# A minibinder for 5-formyltetrahydrofolate cyclo-ligase

The starting design was a 63-residue, three-helix minibinder set against 5-formyltetrahydrofolate cyclo-ligase from Phycisphaerales.

Target: MVQAGPSTVTADRKAELRTELARRLAALGPTEIARRSAQACGHLIDLRPRPKAVMAYLALPGEADPAAAIASWRAAGVPVAAPKVNWSNRTMQPALLGGELVTGRHGLREPPPDASLLELNEIGLVVVPGLGFSAGGARLGRGGGFYDRFLARLPAGTETVGLVLSCQLMDEIPTDAHDRAVDMVVTEDGPVV

Starting design: MLKNFKDATESEIRDVVEDFVDEYAEDGGKVDVEDYVYSYIDRNGYSEEDLSLFFKTLRKYAN

Co-folded model of the target and the binder:
């Protein structure tokens, strides 16, 4: 009998956790997610009111939403970029947010295809999404590896922050060699210690 | 093998999206990803009603 290898066991555990975390987020509903996201953004702005430049995701329904933090940074004159995804090689580039986002027929906002790109060394703070985080910064994403690749390319000294709701905190998150932790996790209750 | 998205778990839809991304990557990006989604949906027997959820799940997959 051949036992499953470590990577297969980790993948099964990750799939189980993703299902549970999706259930927890669904149980909150969109109004509560929005309210708690605004609280989390308030904490993040208090901690980092004027970073050099920010890369932040554009939240989808059911995700902790950095929109209030993005708005605050932009109002303060901080450059903010959002991910421009290259689906053919699973990479992302920081596309500077200007005035207008493109809305596809699927209703999702994204940077225009001709948006100016920031260099990685211009970014002082990356706001990182995830289904779950541990207090130590371990992250469970959706399994595409896009953020793990992006985080691995960041220059030393670039700060990374996981933005999630408190129900997305986990005691343990299974990790692979390619998984990248974040420096700090912030929820509606503040920075996680 | 997933027949519709309305009753599917997040894990089941994620698997379909992962297969899509692998197929698209093998194609080398010759066609815009959104246009490729429409072709993929039609070829695999999914409905237009599944498009919105497919796109949302695709975008979540990058997160």
């Amino acid at each position: 009998m051949v036992q499953a290898g470590p990577s297969t066991v980790t993948a099964d555990r990750k799939a189980e956790l993703r299902t549970e975390l999706a259930r927890r987020l669904a149980a909150l509903g969109p109004t509560e997610i929005a309210r708690r996201s605004a609280q989390a953004c308030g904490h993040l702005i208090d901690l980092r009111p004027r970073p050099k430049a920010v890369m932040a995701y554009l939240a989808l329904p059911g995700e902790a939403d950095p929109a209030a933090a993005i708005a605050s940074w932009r109002a303060a004159g901080v450059p903010v970029a959002a991910p421009k995804v290259n689906w053919s090689n699973r990479t992302m580039q920081p596309a500077l947010l200007g005035g207008e986002l493109v809305t596809g027929r699927h209703g999702l906002r994204e940077p225009p295809p001709d948006a100016s790109l920031l260099e990685l060394n211009e970014i002082g703070l990356v706001v990182v999404p995830g289904l779950g985080f541990s207090a130590g910064g371990a992250r469970l994403g959706r399994g595409g590896g896009f953020y793990d690749r992006f985080l691995a390319r960041l220059p030393a000294g670039t700060e990374t922050v996981g933005l999630v709701l408190s129900c997305q905190l986990m005691d343990e998150i299974p990790t692979d060699a390619h998984d990248r932790a974040v420096d700090m996790v912030v929820t509606e209750d503040g920075p996680v210690v | 093998m997933l027949k519709n998205f309305k009753d599917a778990t997040e894990s089941e839809i994620r698997d379909v999206v992962e297969d899509f991304v692998d197929e698209y990557a093998e194609d080398g990006g010759k066609v815009d990803v959104e246009d490729y989604v429409y072709s993929y949906i039609d070829r695999n027997g999914y409905s237009e009603e599944d498009l919105s959820l497919f796109f949302k799940t695709l975008r979540k997959y990058a997160n």

All three helices touched the target's W87. Helix 1 also met target R90 and R142, helix 2 met R105 and H106, and the C-terminal end lay against L60, E63 and F146. Every structure, gain, loss and neutral result here was computed, not measured.

Each variant was made from, and compared with, the current lead, initially the starting design. Swapped residues are the binder's, and their contact partners are the target's.

## G29S + A62G

G29 grazed S88, while A62 rested on W87 and F146. Predicted binding was greatly reduced, and no reliable pose emerged. Glycine may have weakened helix 3 and removed a useful methyl group, though the loop swap could also have contributed.

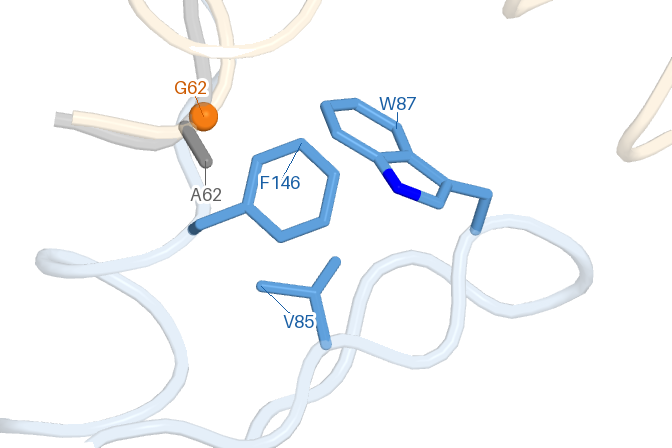
A62G beside target V85, W87 and F146, with the old side chain gray, the new one orange and target residues blue. Throughout, dashed lines are the polar contacts of just the one model drawn; some don't hold up in repeat predictions, and the text doesn't count them.

## Y24V + V33W + Y38S + K56I

Y24 lay against W87 and S88, V33 against W87 and K56 against L108, while Y38 hydrogen-bonded to R105. The swaps were predicted to destabilize the complex severely. V24 and W33 kept the same partners, but S38 and I56 made only glancing contact. Lost support at R105 or a poorer fit around W87 may have been responsible.

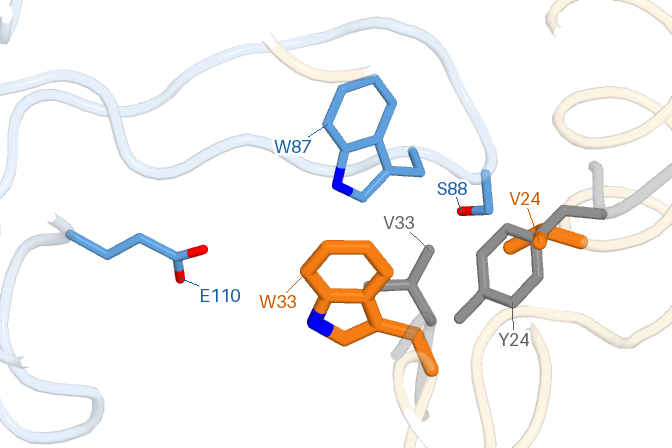
Y24V and V33W with target W87, S88 and E110.

## V33A + E34K + L58E + R59E

V33, L58 and R59 all touched W87. R59 also formed a salt bridge with E110, and E34 hydrogen-bonded to H106. Predicted binding fell sharply, leaving no trustworthy pose. Placing carboxylates beside the tryptophan while trimming its hydrophobic cover was probably costly.

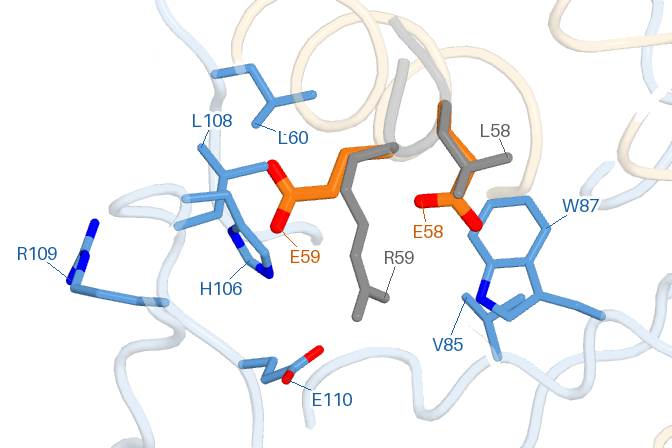
R59E and L58E, laid onto the earlier design's pose, near target W87, L108 and E110.

## A25F + S52A + K60Y + Y61F

A25 touched S88, S52 brushed H106, and K60 lay along L60 and R142. Y61 hydrogen-bonded to R90 and packed against G143, G144 and F146. This variant had reduced predicted binding. F25 and Y60 found new partners, but F61, lacking the hydroxyl, lost the R90 bond and kept only G144, a plausible source of the decline.

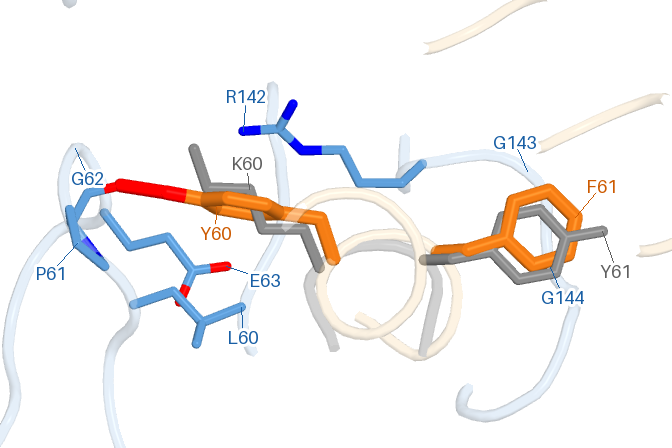
Y61F and K60Y with target L60, R142, G143 and G144.

## Y38E + R59E

Y38 bonded to R105, and R59 spanned L60, W87, L108 and E110. The pair was predicted to destabilize the complex strongly. Both glutamates found salt bridges, E38 with R105 and E59 with R109, but position 59 lost W87 and E110. The new ion pairs apparently could not replace the arginine's combination of packing and charge.

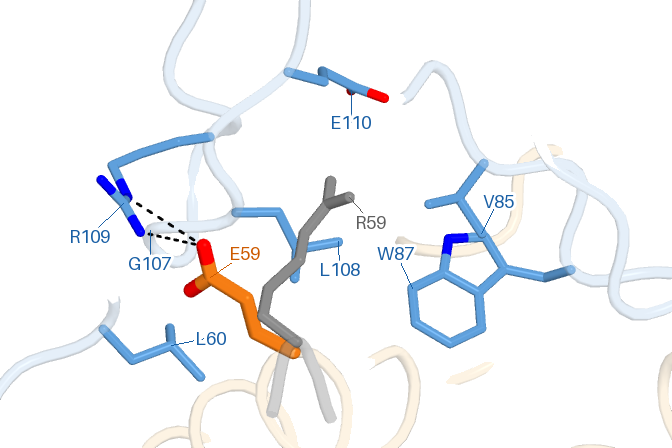
R59E among target L60, W87, R109 and E110.

## R14T + Y24W

R14 hydrogen-bonded to the backbone of R142 and G143, and Y24 covered W87 and S88. A large reduction in predicted binding followed. W24 retained its partners, but the short T14 scarcely reached R142. The missing backbone bonds may have mattered, as may the bulkier ring.

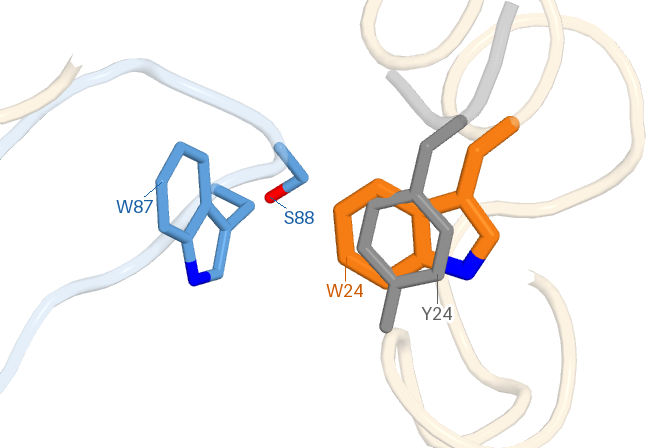
Y24W beside target W87 and S88.

## K60R + N63H

K60 packed against L60 and R142 and bonded to the P61 backbone. N63 touched P129 and bonded to target E63 and R139. Predicted binding improved, and this variant became the current lead. R60 preserved the lysine's contacts, while H63 kept the asparagine's and added packing against Y57, L60 and E63. The ring probably filled the site better, although neither swap was tested alone.

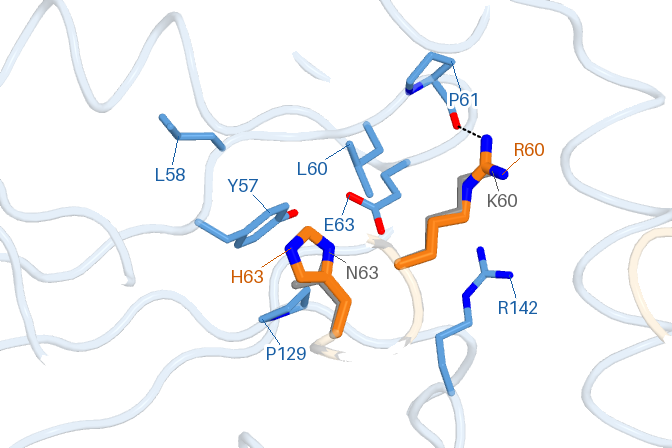
N63H and K60R with target Y57, L60, P61, E63, P129 and R142.

## D7N + S11E + Y38E + K56I

D7 and S11 had no stable partners. In the current lead, Y38 only skimmed R105 and H106, and K56 only skimmed L60 and L108. The swaps were predicted to stabilize the complex, and all four were carried forward.

E11 touched A15 and paired with R18, E38 paired with R105, and I56 packed against L108, while N7 stayed free. Acids facing arginines and a hydrophobic side chain facing leucine likely helped. Y38E and K56I had both appeared in weaker variants, suggesting that their companion swaps had caused those losses.

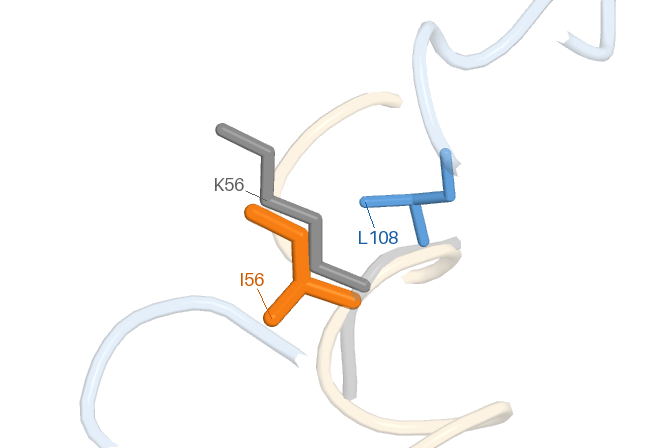
K56I beside target L108.

## R14E + A25P

R14 bonded to the R142 backbone despite lying near the like-charged R18, and A25 touched S88. Predicted binding was reduced. E14 gained a salt bridge with R142 but gave up the backbone bond, and binder E11 lost A15 and R18. Proline, which barely reached S88, may also have distorted helix 1.

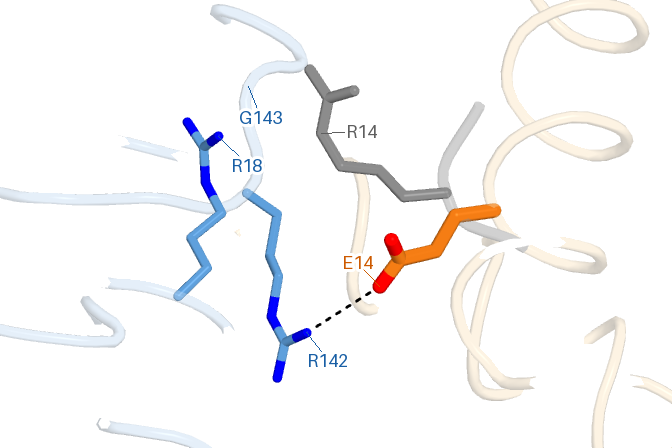
R14E with target R18, R142 and G143.

## E10H + Y24D + G29D + E34R

E10 paired with R142 and E34 with R105. Y24 covered W87 and S88, and G29 grazed S88. Here predicted binding was much reduced, with no dependable pose. Removing salt bridges along with an aromatic contact to W87 could explain the loss, but no single swap could be blamed.

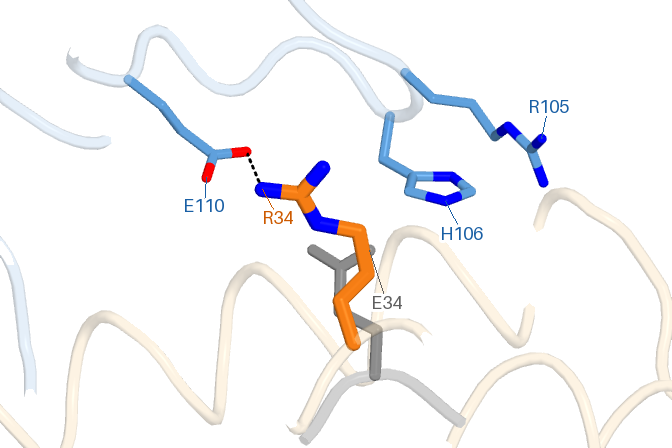
E34R near target R105, H106 and E110.

## E34K + L58M

E34 paired with R105 but sat near the like-charged E110, and L58 touched W87. Predicted binding was essentially unchanged, so the current lead stayed. K34 paired with E110 instead, and M58 kept W87, while binder E11 and D32 lost their salt bridges. Position 34 seemed able to use either charged neighbor, and methionine appeared to be an adequate substitute for leucine.

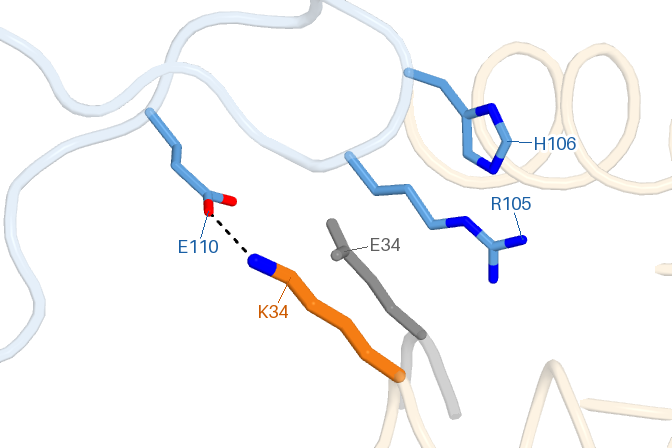
E34K with target R105, H106 and E110.

## E18L + E34Y + D35I + E38Q

E34, D35 and E38 each formed a salt bridge with R105, while E18 brushed R90. These swaps were predicted to destabilize the complex greatly, and no convincing pose remained. Neutralizing the whole acidic face of helix 2 probably removed much of its attraction to R105.

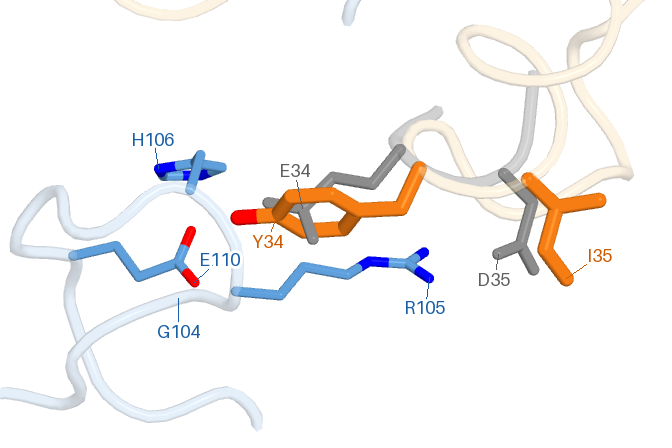
E34Y and D35I, laid onto the earlier design's pose, near target R105, H106 and E110.

## L58V + A62V

Both residues touched W87, and A62 also met F146. Predicted binding dropped steeply. The valines kept those partners and V62 added V85, so the contacts did not readily explain the result. Beta-branched side chains may have fitted poorly here or strained helix 3.

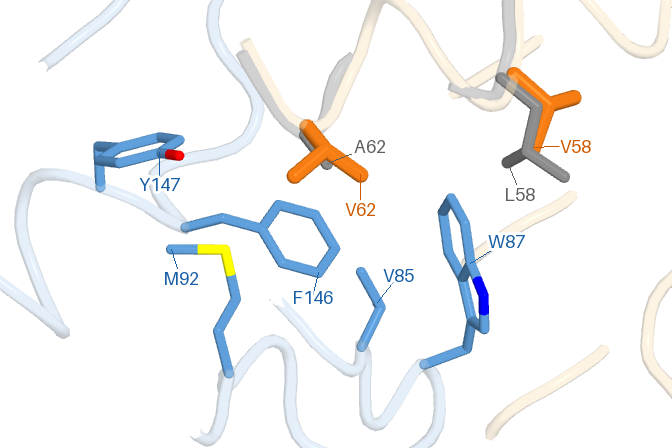
A62V and L58V among target V85, W87, M92 and F146.

## E11S + D22T + R59E + R60K

E11, D22 and R59 paired with R18, R90 and E110 respectively, and R60 lay along L60 and R142. The combination reduced predicted binding. K60 kept the arginine's contacts, but those salt bridges disappeared and E59 again lost W87. A new bridge from binder E18 to R90 apparently did not compensate.

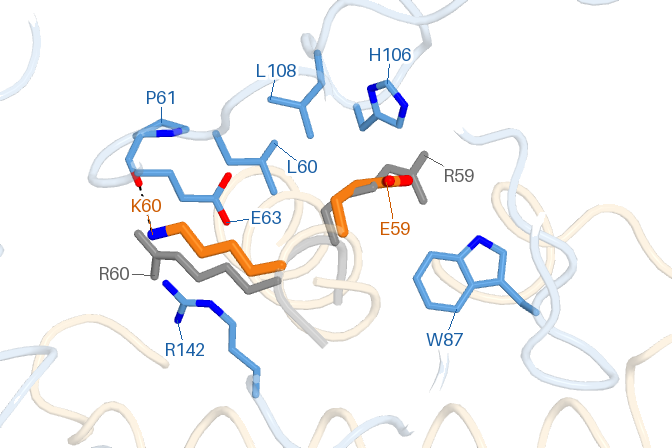
R60K and R59E with target L60, P61, W87, L108 and R142.

## A25V + V33D + E34V + R59K

A25 touched S88, V33 and R59 touched W87, and E34 and R59 paired with R105 and E110 respectively. Predicted binding was far weaker. V25 and D33 had no lasting contacts, V34 merely packed on R105, and K59 kept E110 but lost W87. Although binder V31 now reached W87, poorer packing around that ring was a likely contributor.

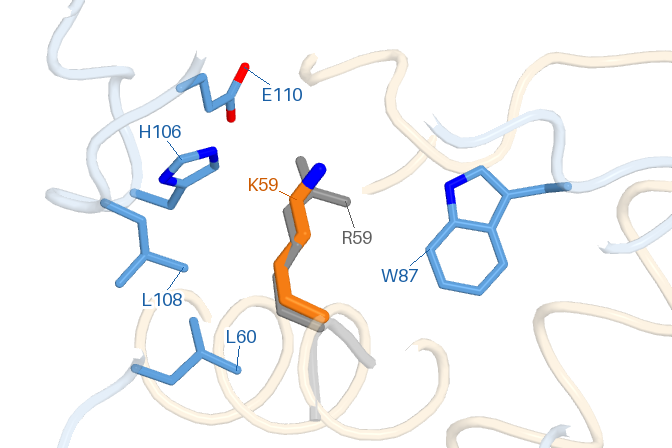
R59K near target L60, W87, L108 and E110.

## D22L + E34R + F55L + H63N

D22 paired with R90 and E34 with R105. F55 touched H106, and H63 nestled among Y57, L60, E63 and P129. A strong destabilization of the complex was predicted. L55 kept H106 and R34 paired with E110, but L22 hardly met R90, and N63 lost the ring's extra packing. Binder E11, D32 and D35 also lost salt bridges, so the damage was probably cumulative.

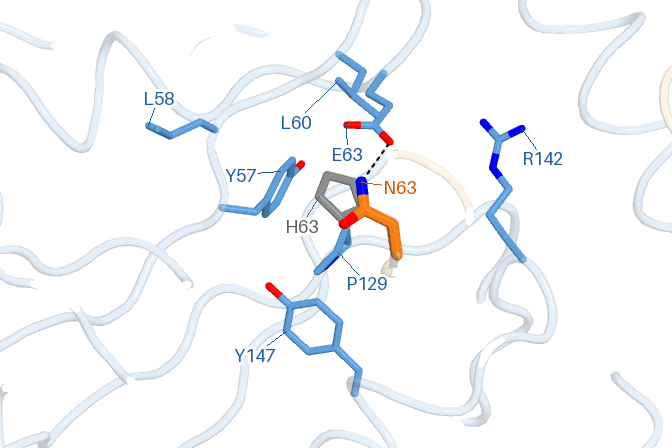
H63N with target Y57, L60, E63 and P129.

## The final design

The best design carried D7N + S11E + Y38E + K56I + K60R + N63H. Its predicted binding was greatly improved over the start, and its interface was modelled with confidence.

Final design: MLKNFKNATEEEIRDVVEDFVDEYAEDGGKVDVEDYVESYIDRNGYSEEDLSLFFITLRRYAH

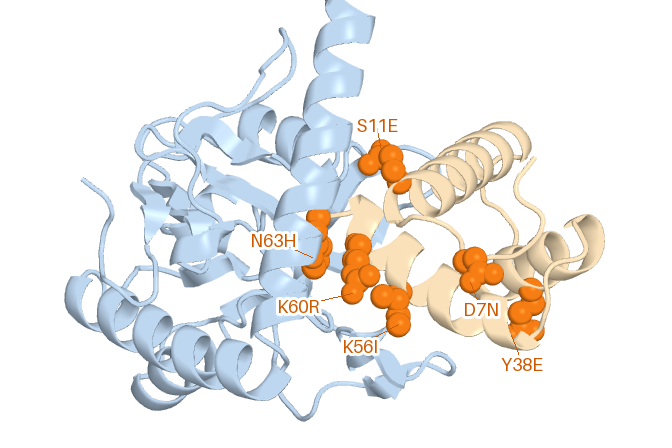
The final complex, with the target pale blue, the binder pale orange and the side chains that differ from the start as orange spheres.

## What this target wants

Because swaps always came in groups, preferences at single positions are inferences. The predictions favor close packing around target W87, supplied by binder Y24, V33, A62, R59 and leucine or methionine at 58. Arginine at 59 also pairs with target E110, and every variant that replaced it fared worse. Nearby, they favor binder I56 against target L108, Y61 between target R90 and F146, a long basic side chain at 60, and H63 beside target Y57 and E63.

Around that core, the predictions favor acids facing the target's arginines: binder E10 for R142, E11 for R18, D22 for R90, and D32, D35 and E38 for R105. Binder position 34 tolerated lysine as well as glutamate, while R14 appears worth keeping for its bond to the target's backbone.

They argue against acids at the binder positions that cover W87, stripping the charge from helix 2, proline at 25, glycine at 62, and valines at 58 and 62 together.